Side-chain chemistry of an antibody interface with a polymerase beta nucleotidyltransferase domain

How can one binding surface satisfy clustered carboxylates and exposed hydrophobic side chains at once? Burying a charge costs hydration unless a partner compensates, while a nonpolar patch calls for a close fit. This site poses both problems. It lies on a polymerase beta nucleotidyltransferase domain-containing protein from the Bacteroidota/Chlorobiota group, and the binder is an antibody Fv.

Target sequence: MDAILKNKIRGFFKDKPVLKAYLFGSHANGTSAQNSDIDILVELDHSQPIGLKFVRMQLELEELLNSKVDLVTARSLSKYILPEVERKKELIYER

Starting Fv: VH: EVKLLESGGGLVQPGGSLKLSCAASGFTSSYYSMNWVRQAPGKGLEWIGEINQEGTVINYTPSLKDKFIISRDNAKNTLYLQMIKVRSEDTALYYCVRGKYSPRPFASWGQGTLVTVSA VL: QAVVTQESALTTSPGETVTLTCRSSTGAVLAEDRFNWVQEKPDHLFTGLIGGAVFRAPGVPARFSGSLIGDKAALTITGAQTEDEAIYFCALWIDGLWVFGGGTKLTVL

Backbone model:
């Protein structure tokens, strides 16, 4: 993923209820078509209400990046897939 | 157009084995996780398991993990379900379903392949 | 051993609004959680409707909407049509596993 796209993602999360964000999956495939999904793992800031803000973030990211975005939390992953994701993930945003 | 086509169903005796296939078209299957789901006659849906994009991690319903082996061949855009030592309760329609990690719908279902286990 | 609970049957009329609910035995359904609504029509024809709180699958009519009501996932059909008579399954991601509810048979009279 190029640096311009990463900077857009960093700027996006600055005003969101997110503590950390990581790229995984799509940035590692090396052979992805331009239409491959962007997989982002987030640690949410539950000190404030999340609710439908989670859905809005996913939709707004898709608009910003002109790509499908899969916004994911650790709770959405199985105990079998989580170690692989933890090993391959790249930190792109931290509050 | 996304299409999923299951095959390999049929009549099998208790204790036998059977390998189901799901041919995928209209998308690059290596970008998606894939799922097997079954429906026994007159019953609801039961999730069997999922396999990640690379085929390296498989997650099963715990009660079924010793009965089934999920695998995939991304070069052929094909998902597999190996059934082992089948019992009568394994009689069902078997569906493949395209998935993702995120909260997106199970939008793409195959039409199912029937497995009948009878003596 | 998680259980997903849905109404067994509901009856509505054309033009009415009906809401189906889906509850987890283990806790509240959150907006960021993975969950799905799936429609089964005759001859075992399955169609995904809603993923997560609000993601409508392509081609699904706008009268179908998802929401959260209290601790439950909800599917609302606003202005039900006779063709909406079907069985509706909810699937929740609980402790790393997909768990289906028993399905709600919706009758439209």
């Amino acid at each position: 993923m190029d640096a311009i796209l990463k900077n857009k993602i960093r700027g996006f999360f600055k005003d969101k209820p997110v503590l950390k964000a990581y790229l995984f999956g799509s940035h590692a495939n090396g052979t992805s078509a331009q239409n491959s999904d962007i997989d982002i793992l987030v640690e949410l800031d539950h000190s404030q209400p999340i609710g439908l803000k989670f859905v809005r973030m996913q939709l707004e990211l898709e608009e910003l990046l002109n790509s499908k975005v899969d916004l994911v939390t650790a709770r959405s992953l199985s105990k079998y897939i989580l170690p692989e994701v933890e090993r391959k993930k790249e930190l792109i945003y931290e509050r | 157009e996304v299409k999923l086509l299951e095959s390999g169903g049929g009549l099998v005796q208790p204790g036998g084995s059977l390998k189901l296939s799901c041919a995928a078209s209209g998308f690059t299957s290596s970008y998606y996780s894939m799922n097997w789901v079954r429906q026994a006659p007159g019953k609801g849906l039961e999730w069997i398991g999922e396999i990640n994009q690379e085929g390296t991690v498989i997650n099963y319903t715990p009660s079924l993990k010793d009965k089934f082996i999920i695998s995939r061949d991304n070069a052929k855009n094909t998902l597999y379900l190996q059934m082992i030592k089948v019992r009568s309760e394994d009689t069902a329609l078997y569906y493949c379903v395209r998935g993702k990690y995120s909260p997106r719908p199970f939008a793409s279902w195959g039409q199912g392949t029937l497995v009948t286990v009878s003596a | 051993q998680a259980v997903v609970t849905q109404e067994s049957a509901l009856t509505t009329s054309p033009g009415e609004t009906v809401t189906l609910t889906c509850r987890s035995s283990t806790g509240a359904v959150l907006a960021e959680d993975r969950f799905n609504w799936v429609q089964e029509k005759p001859d075992h024809l399955f169609t995904g409707l809603i993923g997560g709180a609000v993601f409508r699958a392509p081609g699904v009519p706008a009268r179908f909407s998802g929401s959260l009501i209290g601790d439950k996932a909800a599917l609302t059909i606003t202005g039900a049509q006779t063709e909406d008579e079907a069985i509706y399954f909810c699937a929740l991601w609980i402790d790393g596993l997909w768990v289906f509810g028993g399905g709600t048979k919706l009758t439209v009279l």

Numbering runs sequentially along each chain and follows no antibody scheme. All structures and binding changes here are computed by modelling each variant's interface, and none is measured. Each design is made from, and compared with, the parent sequence, meaning the best one so far.

Design 1. The substitutions are heavy S30D in CDR-H1 and light A53P in CDR-L2. The serine has no steady target contact, and the alanine only grazes target L52 and V55. Predicted affinity is much higher, and both are carried forward. Light P53 now rests against V55, plausibly because its ring offers more nonpolar surface. Heavy D30 finds no partner, although neighbouring heavy Y31 gains contacts with target S26 and the T31 backbone. Either substitution could be responsible.

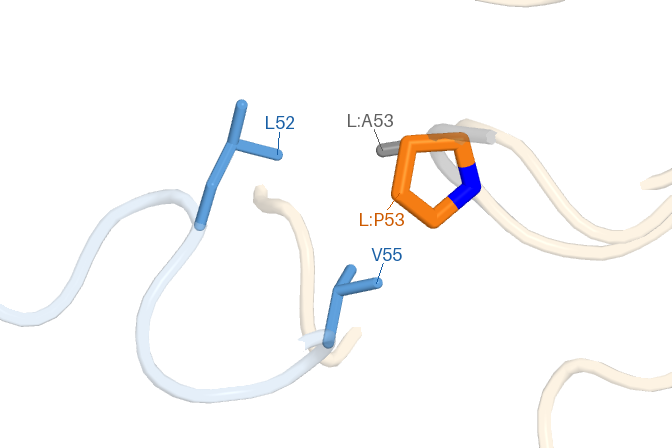
Light A53P near target L52 and V55, with the old side chain gray, the new one orange and target residues blue. Here and below, any dashes link polar atoms that lie close in one sampled model; the discussion ignores those that don't recur across predictions.

Design 2. Heavy S102D replaces a CDR-H3 serine that hydrogen-bonds to target D70, and light P53V replaces the proline against target V55. This variant is predicted to bind far more weakly, so the parent sequence stays. The pose shifts, and neither new residue holds a steady contact. Repulsion between heavy D102 and target D70 is a likely cause, though losing the proline may also matter.

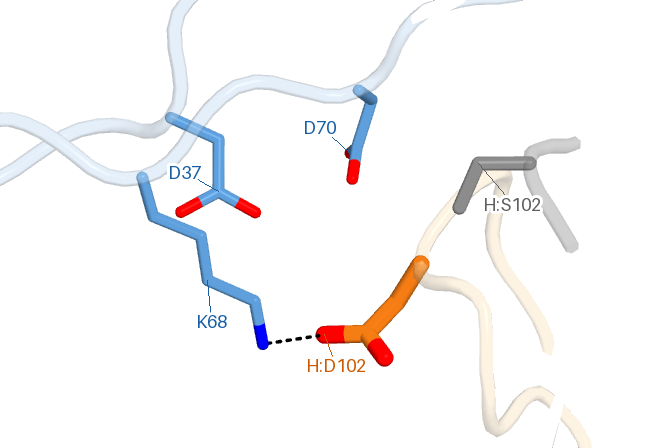
Heavy S102D with target D37, K68 and D70, the old binder laid onto the new pose.

Design 3. Heavy S29D in CDR-H1 comes with heavy G99A in CDR-H3, at positions without steady target contacts. The pair is predicted to be helpful and joins the parent sequence. Heavy D29 brushes target S26, T31 and A33, while heavy A99 remains out of contact. Heavy Y31 gives up its contacts with those three target residues, and heavy D30 now hydrogen-bonds to the backbone of target D37, despite their like charges. The gain may come from a reseating of CDR-H1.

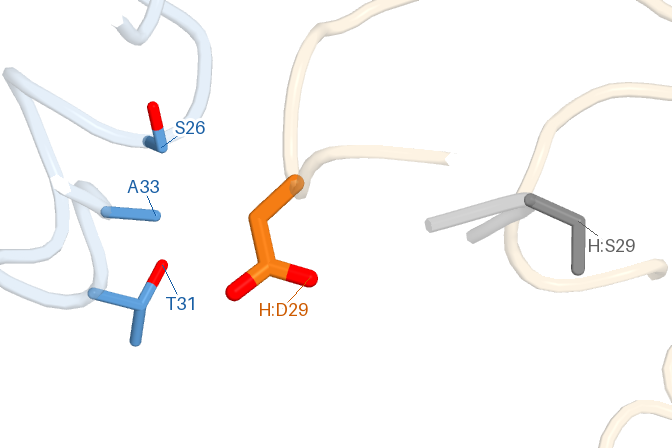
Heavy S29D with target S26, T31 and A33, the old binder laid onto the new pose.

Design 4. Heavy P105S alters CDR-H3 and light F35L alters CDR-L1; neither original residue steadily touches the target. Predicted affinity is much lower, and the pair is dropped. The replacements make no contact either, but heavy R104 loses its hydrogen bond to the target V69 backbone, and light P53 leaves target V55. An indirect effect seems likely, perhaps because the proline restrains the loop beside heavy R104.

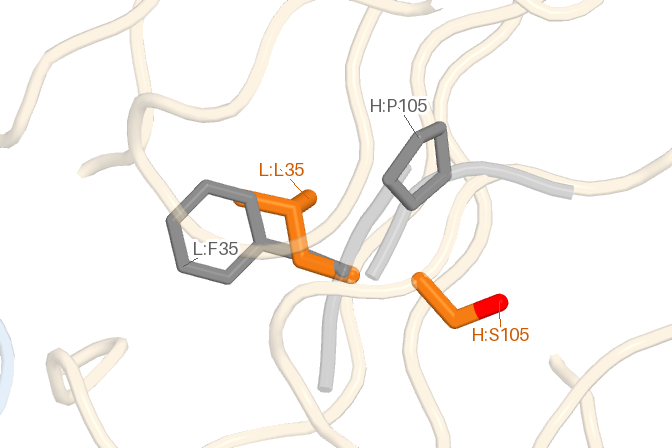
Heavy P105S and light F35L, with no target residue close enough to draw.

Design 5. Light F55Y adds a hydroxyl to a CDR-L2 ring lying against target Q58 and L59. Light G96Q gives a side chain to a CDR-L3 position that skims target S78. The design is predicted to bind more weakly and is set aside. Light Y55 hydrogen-bonds to Q58, and light Q96 to S78 and the target K79 backbone. However, the ring's packing is lost, as is the bond from light W93 to the target R75 backbone. New hydrogen bonds must compete with water and may not repay such losses.

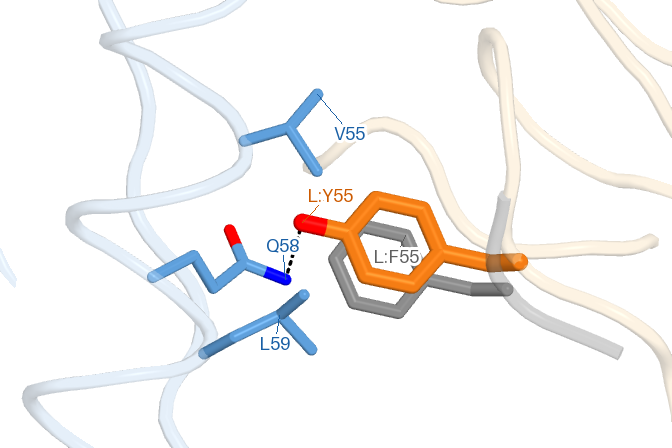
Light F55Y beside target V55, Q58 and L59.

Design 6. Heavy Y31H changes a ring nestled against target F24, G25 and V85. Heavy K100N changes the CDR-H3 lysine that forms salt bridges with target D37, D39 and D70. Together they are predicted to be very harmful, and neither is kept. Heavy H31 only grazes D37 and D39, and heavy N100 has no steady partner. The acidic cluster loses a counter-charge just as the nonpolar contacts disappear, and both losses probably count.

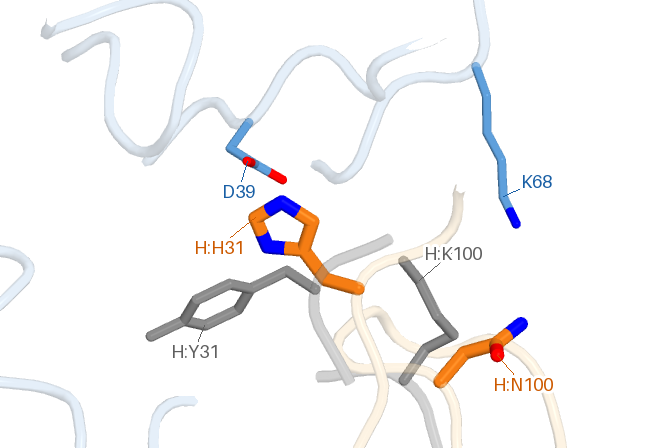
Heavy Y31H and K100N with target D39 and K68, the old binder laid onto the new pose.

Design 7. Heavy S102D again replaces the serine bonded to target D70, now alongside light G96A, where glycine skims target S78. Predicted affinity is far lower, leaving the parent sequence unchanged. Light A96 touches target K79. Heavy D102 sits close to target D37 and D70, and heavy R104 loses its bonds to D70 and the V69 backbone. Crowding another carboxylate into this cluster is the likeliest explanation.

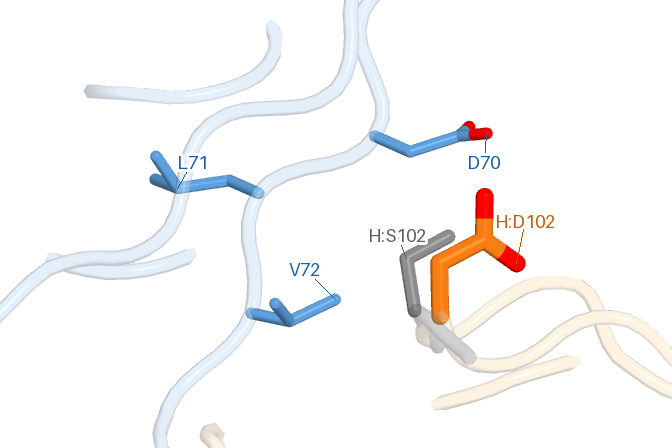
Heavy S102D beside target D70, L71 and V72.

Design 8. Heavy V57I and N59D both lie in CDR-H2, where the valine contacts target Y80 and I81 and the asparagine contacts Y80. The variant is predicted to bind more weakly and is not retained. Both positions keep their packing, and heavy D59 adds a hydrogen bond to target S78. Yet heavy N52 and T56 lose their bonds to target E84, suggesting that the extra bulk or charge unsettles the loop.

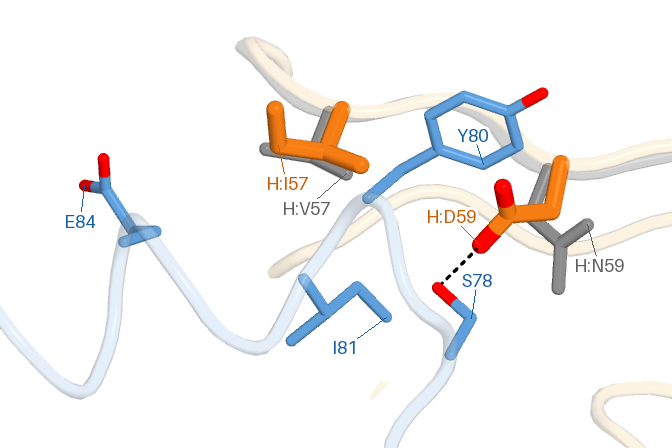
Heavy V57I and N59D with target S78, Y80, I81 and E84.

Design 9. Heavy T56Y replaces a threonine hydrogen-bonded to target E84. Heavy R104I replaces an arginine that pairs with target E62 and D70 and bonds to the V69 backbone. Predicted affinity is much lower, so both are discarded. The modelled complex is too uncertain for contacts to be read. Isoleucine cannot supply arginine's charge or side-chain hydrogen bonds, a plausible cause, but the bulky tyrosine may contribute.

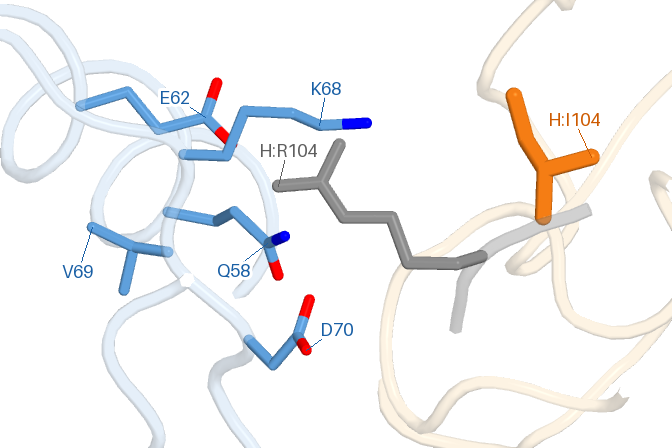
Heavy R104I with target Q58, E62, K68, V69 and D70.

Design 10. Heavy D30S and A99G restore two starting residues. The aspartate bonds to the target D37 backbone, while the alanine has no steady contact. This reversal is predicted to be harmful, and the parent sequence stands. Heavy S30 still touches D37 but lacks the hydrogen bond, and heavy G99 remains out of contact. Heavy Y31 also leaves target V85, so the original pair may help position the loops.

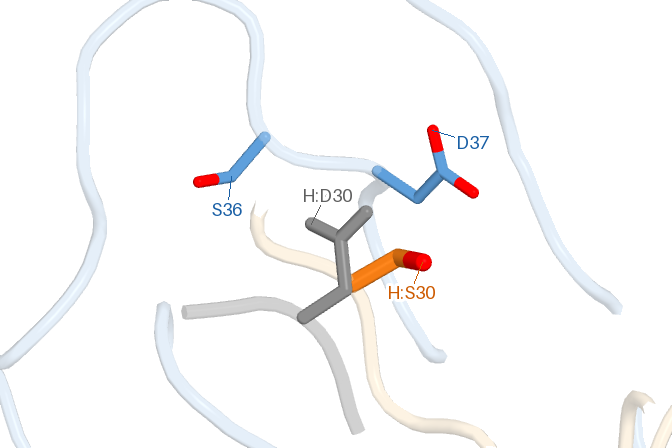
Heavy D30S beside target S36 and D37.

Design 11. Heavy D29S and D30S remove the aspartates that respectively brush target S26, T31 and A33 and bond to the D37 backbone. The design is predicted to bind much more weakly, so the aspartates stay. Neither serine makes a steady contact, and heavy Y31 loses target F24 and V85. The acidic pair probably helps seat CDR-H1, which shows that net charge alone is a poor guide.

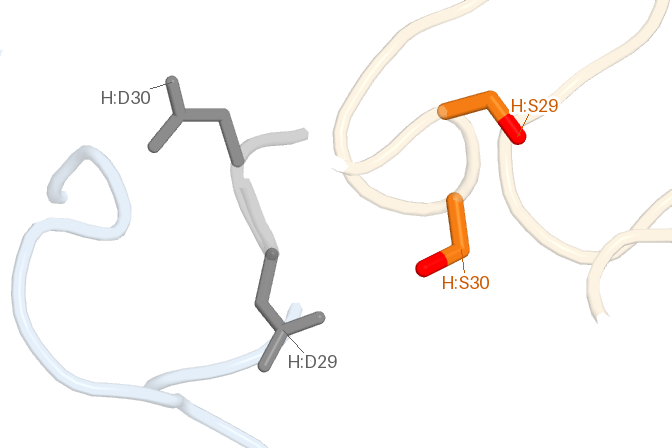
Heavy D29S and D30S, the old binder laid onto the new pose, with no target residue close enough to draw.

Design 12. Heavy P103G removes a CDR-H3 proline lying against target F54, and light F35L again changes a residue with no steady contact. Predicted affinity is higher, and both enter the parent sequence. Neither new residue steadily touches the target, so contacts do not explain the gain. Glycine might let the loop relax between heavy S102 and R104. Because light F35L appears in both outcomes, the loss in design 4 more likely involves heavy P105S.

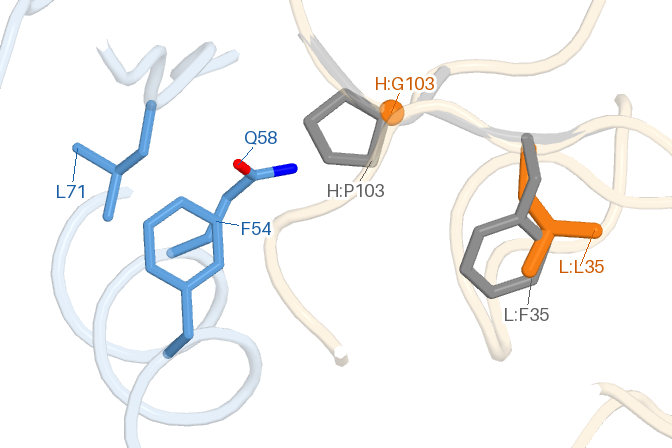
Heavy P103G and light F35L with target F54, Q58 and L71.

Design 13. Light D33Y and R34Q alter CDR-L1, where the aspartate forms a salt bridge with target R75 and the arginine bonds to the S76 backbone. The pair is predicted to be strongly harmful and is dropped. Light Y33 touches and hydrogen-bonds to R75 but cannot balance its charge. Light Q34 touches S76 without the backbone bond. These neutral replacements seem poor stand-ins for the charged pair.

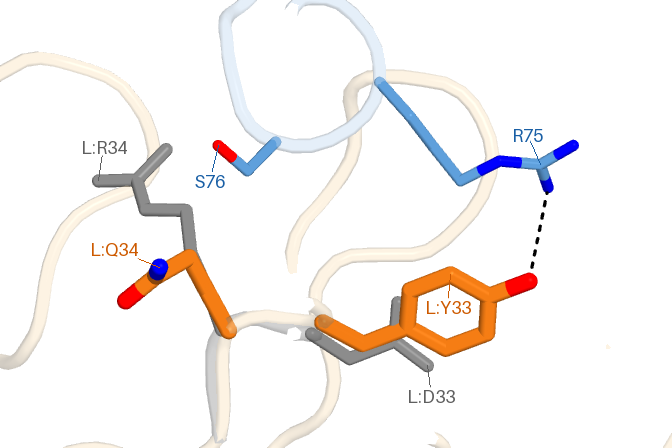
Light D33Y and R34Q beside target R75 and S76.

Design 14. Heavy Y101W enlarges a CDR-H3 ring that contacts target V72, L77 and I81, and heavy S102T adds a methyl to the serine bonded to target D70. Predicted affinity is much lower, and neither is adopted. Heavy W101 trades V72 for target V85, while heavy T102 touches V72 and loses D70. The added bulk may push the loop out of register.

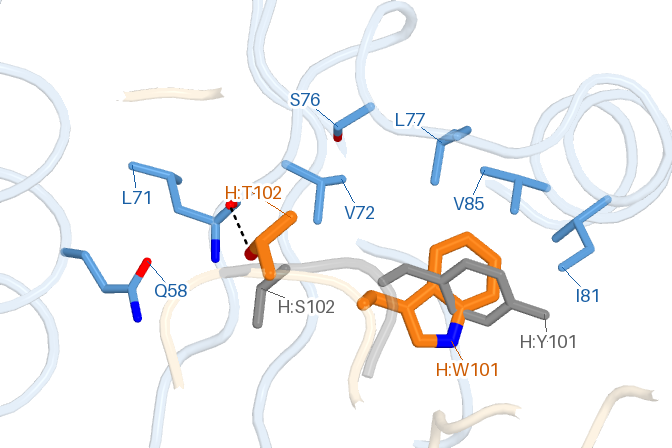
Heavy Y101W and S102T with target V72, L77, I81 and V85.

Design 15. Heavy S102M removes the hydroxyl bonded to target D70, and light R34S shortens the side chain bonded to the target S76 backbone. This variant is predicted to bind far more weakly, and the parent sequence is retained. Heavy M102 lies against D70 and target V72, while light S34 hardly reaches S76. Both hydrogen bonds are gone, and nonpolar contact presumably compensates poorly beside a carboxylate.

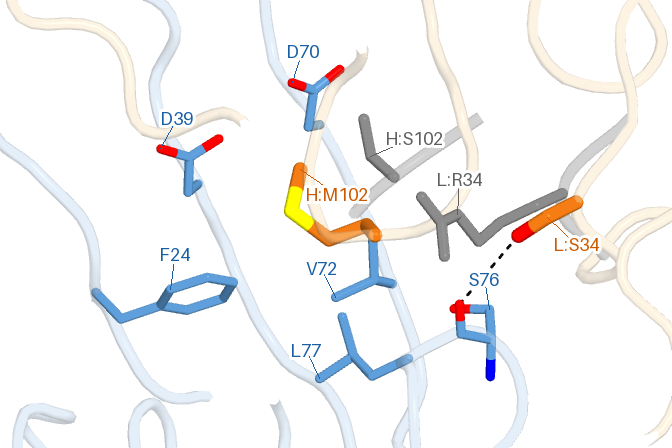
Heavy S102M and light R34S with target D70, V72 and S76, the old binder laid onto the new pose.

Design 16. Heavy K100S replaces the lysine bridging target D37, D39 and D70, and heavy S102T replaces the serine bonded to D70. Predicted affinity is far lower, so both are discarded. Heavy T102 keeps the hydrogen bond this time, but heavy S100 only grazes D70. As in design 6, the missing positive charge is a likely cause, although threonine's bulk may add to it.

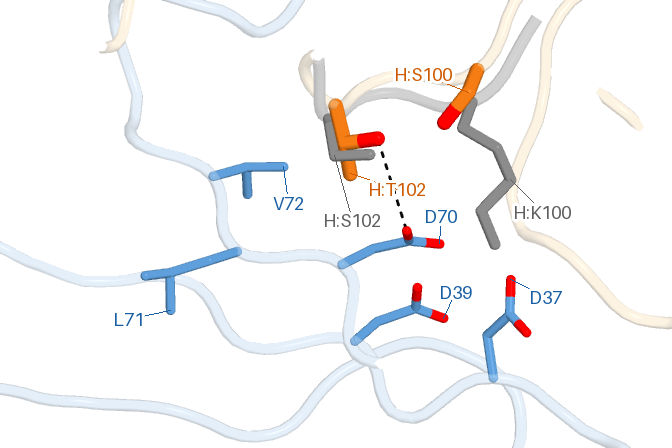
Heavy K100S and S102T with target D37, D39, D70 and V72.

Design 17. Heavy Y101R replaces the ring against target V72, L77 and I81, and heavy S102D replaces the hydroxyl bonded to target D70. The combination is predicted to be very harmful and is not kept. No reliable pose emerges. Chemically, it would put a cation on a nonpolar patch and an anion beside a carboxylate, and either could disrupt the fit.

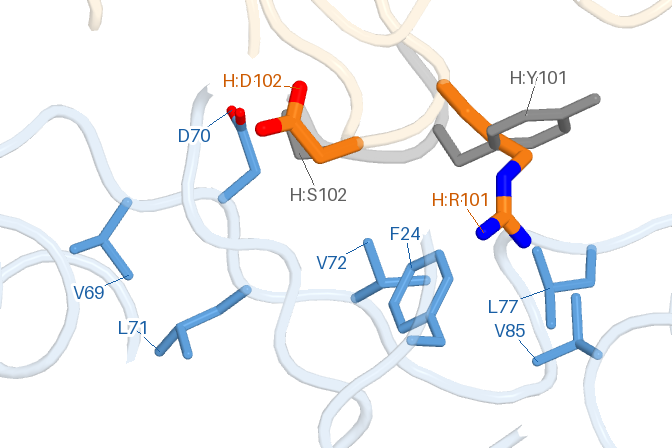
Heavy Y101R and S102D with target D70, V72 and L77, the variant laid onto the earlier design's pose.

The best overall is design 12, which has a confidently modelled interface and much higher predicted affinity than the starting Fv. It carries heavy S29D, S30D, G99A and P103G, with light F35L and A53P.

Final Fv: VH: EVKLLESGGGLVQPGGSLKLSCAASGFTDDYYSMNWVRQAPGKGLEWIGEINQEGTVINYTPSLKDKFIISRDNAKNTLYLQMIKVRSEDTALYYCVRAKYSGRPFASWGQGTLVTVSA VL: QAVVTQESALTTSPGETVTLTCRSSTGAVLAEDRLNWVQEKPDHLFTGLIGGPVFRAPGVPARFSGSLIGDKAALTITGAQTEDEAIYFCALWIDGLWVFGGGTKLTVL

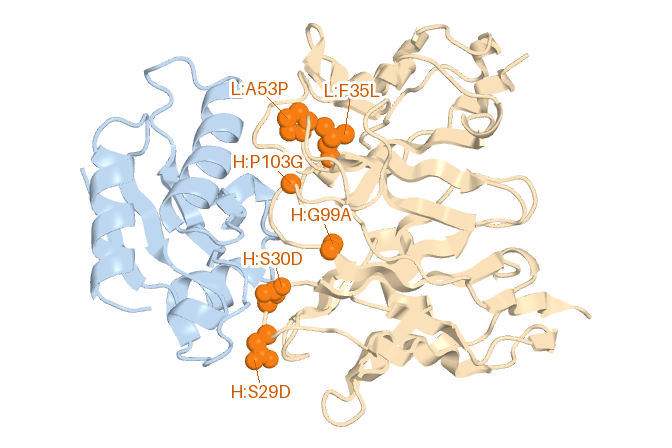
The final complex, with the target pale blue, the binder pale orange and side chains that differ from the start as orange spheres.

What does this target want? Since substitutions come in pairs, single-position preferences remain inferences. The predictions favor cations at heavy K100 and R104, facing target D37, D39, E62 and D70, with the small hydroxyl of heavy S102 between them. They favor light D33 opposite target R75 and light R34 reaching the S76 backbone. Nonpolar surfaces suit rings of the right size: heavy Y31 on target F24 and G25, heavy Y101 on V72, L77 and I81, and light P53 and F55 along the helix bearing V55. Loop shape also appears to matter, with heavy D29, D30, A99, G103 and P105 in the favored set. The predictions argue against neutralizing the salt bridges, placing acid or extra bulk at heavy 102, and giving up established contacts to gain a new hydrogen bond.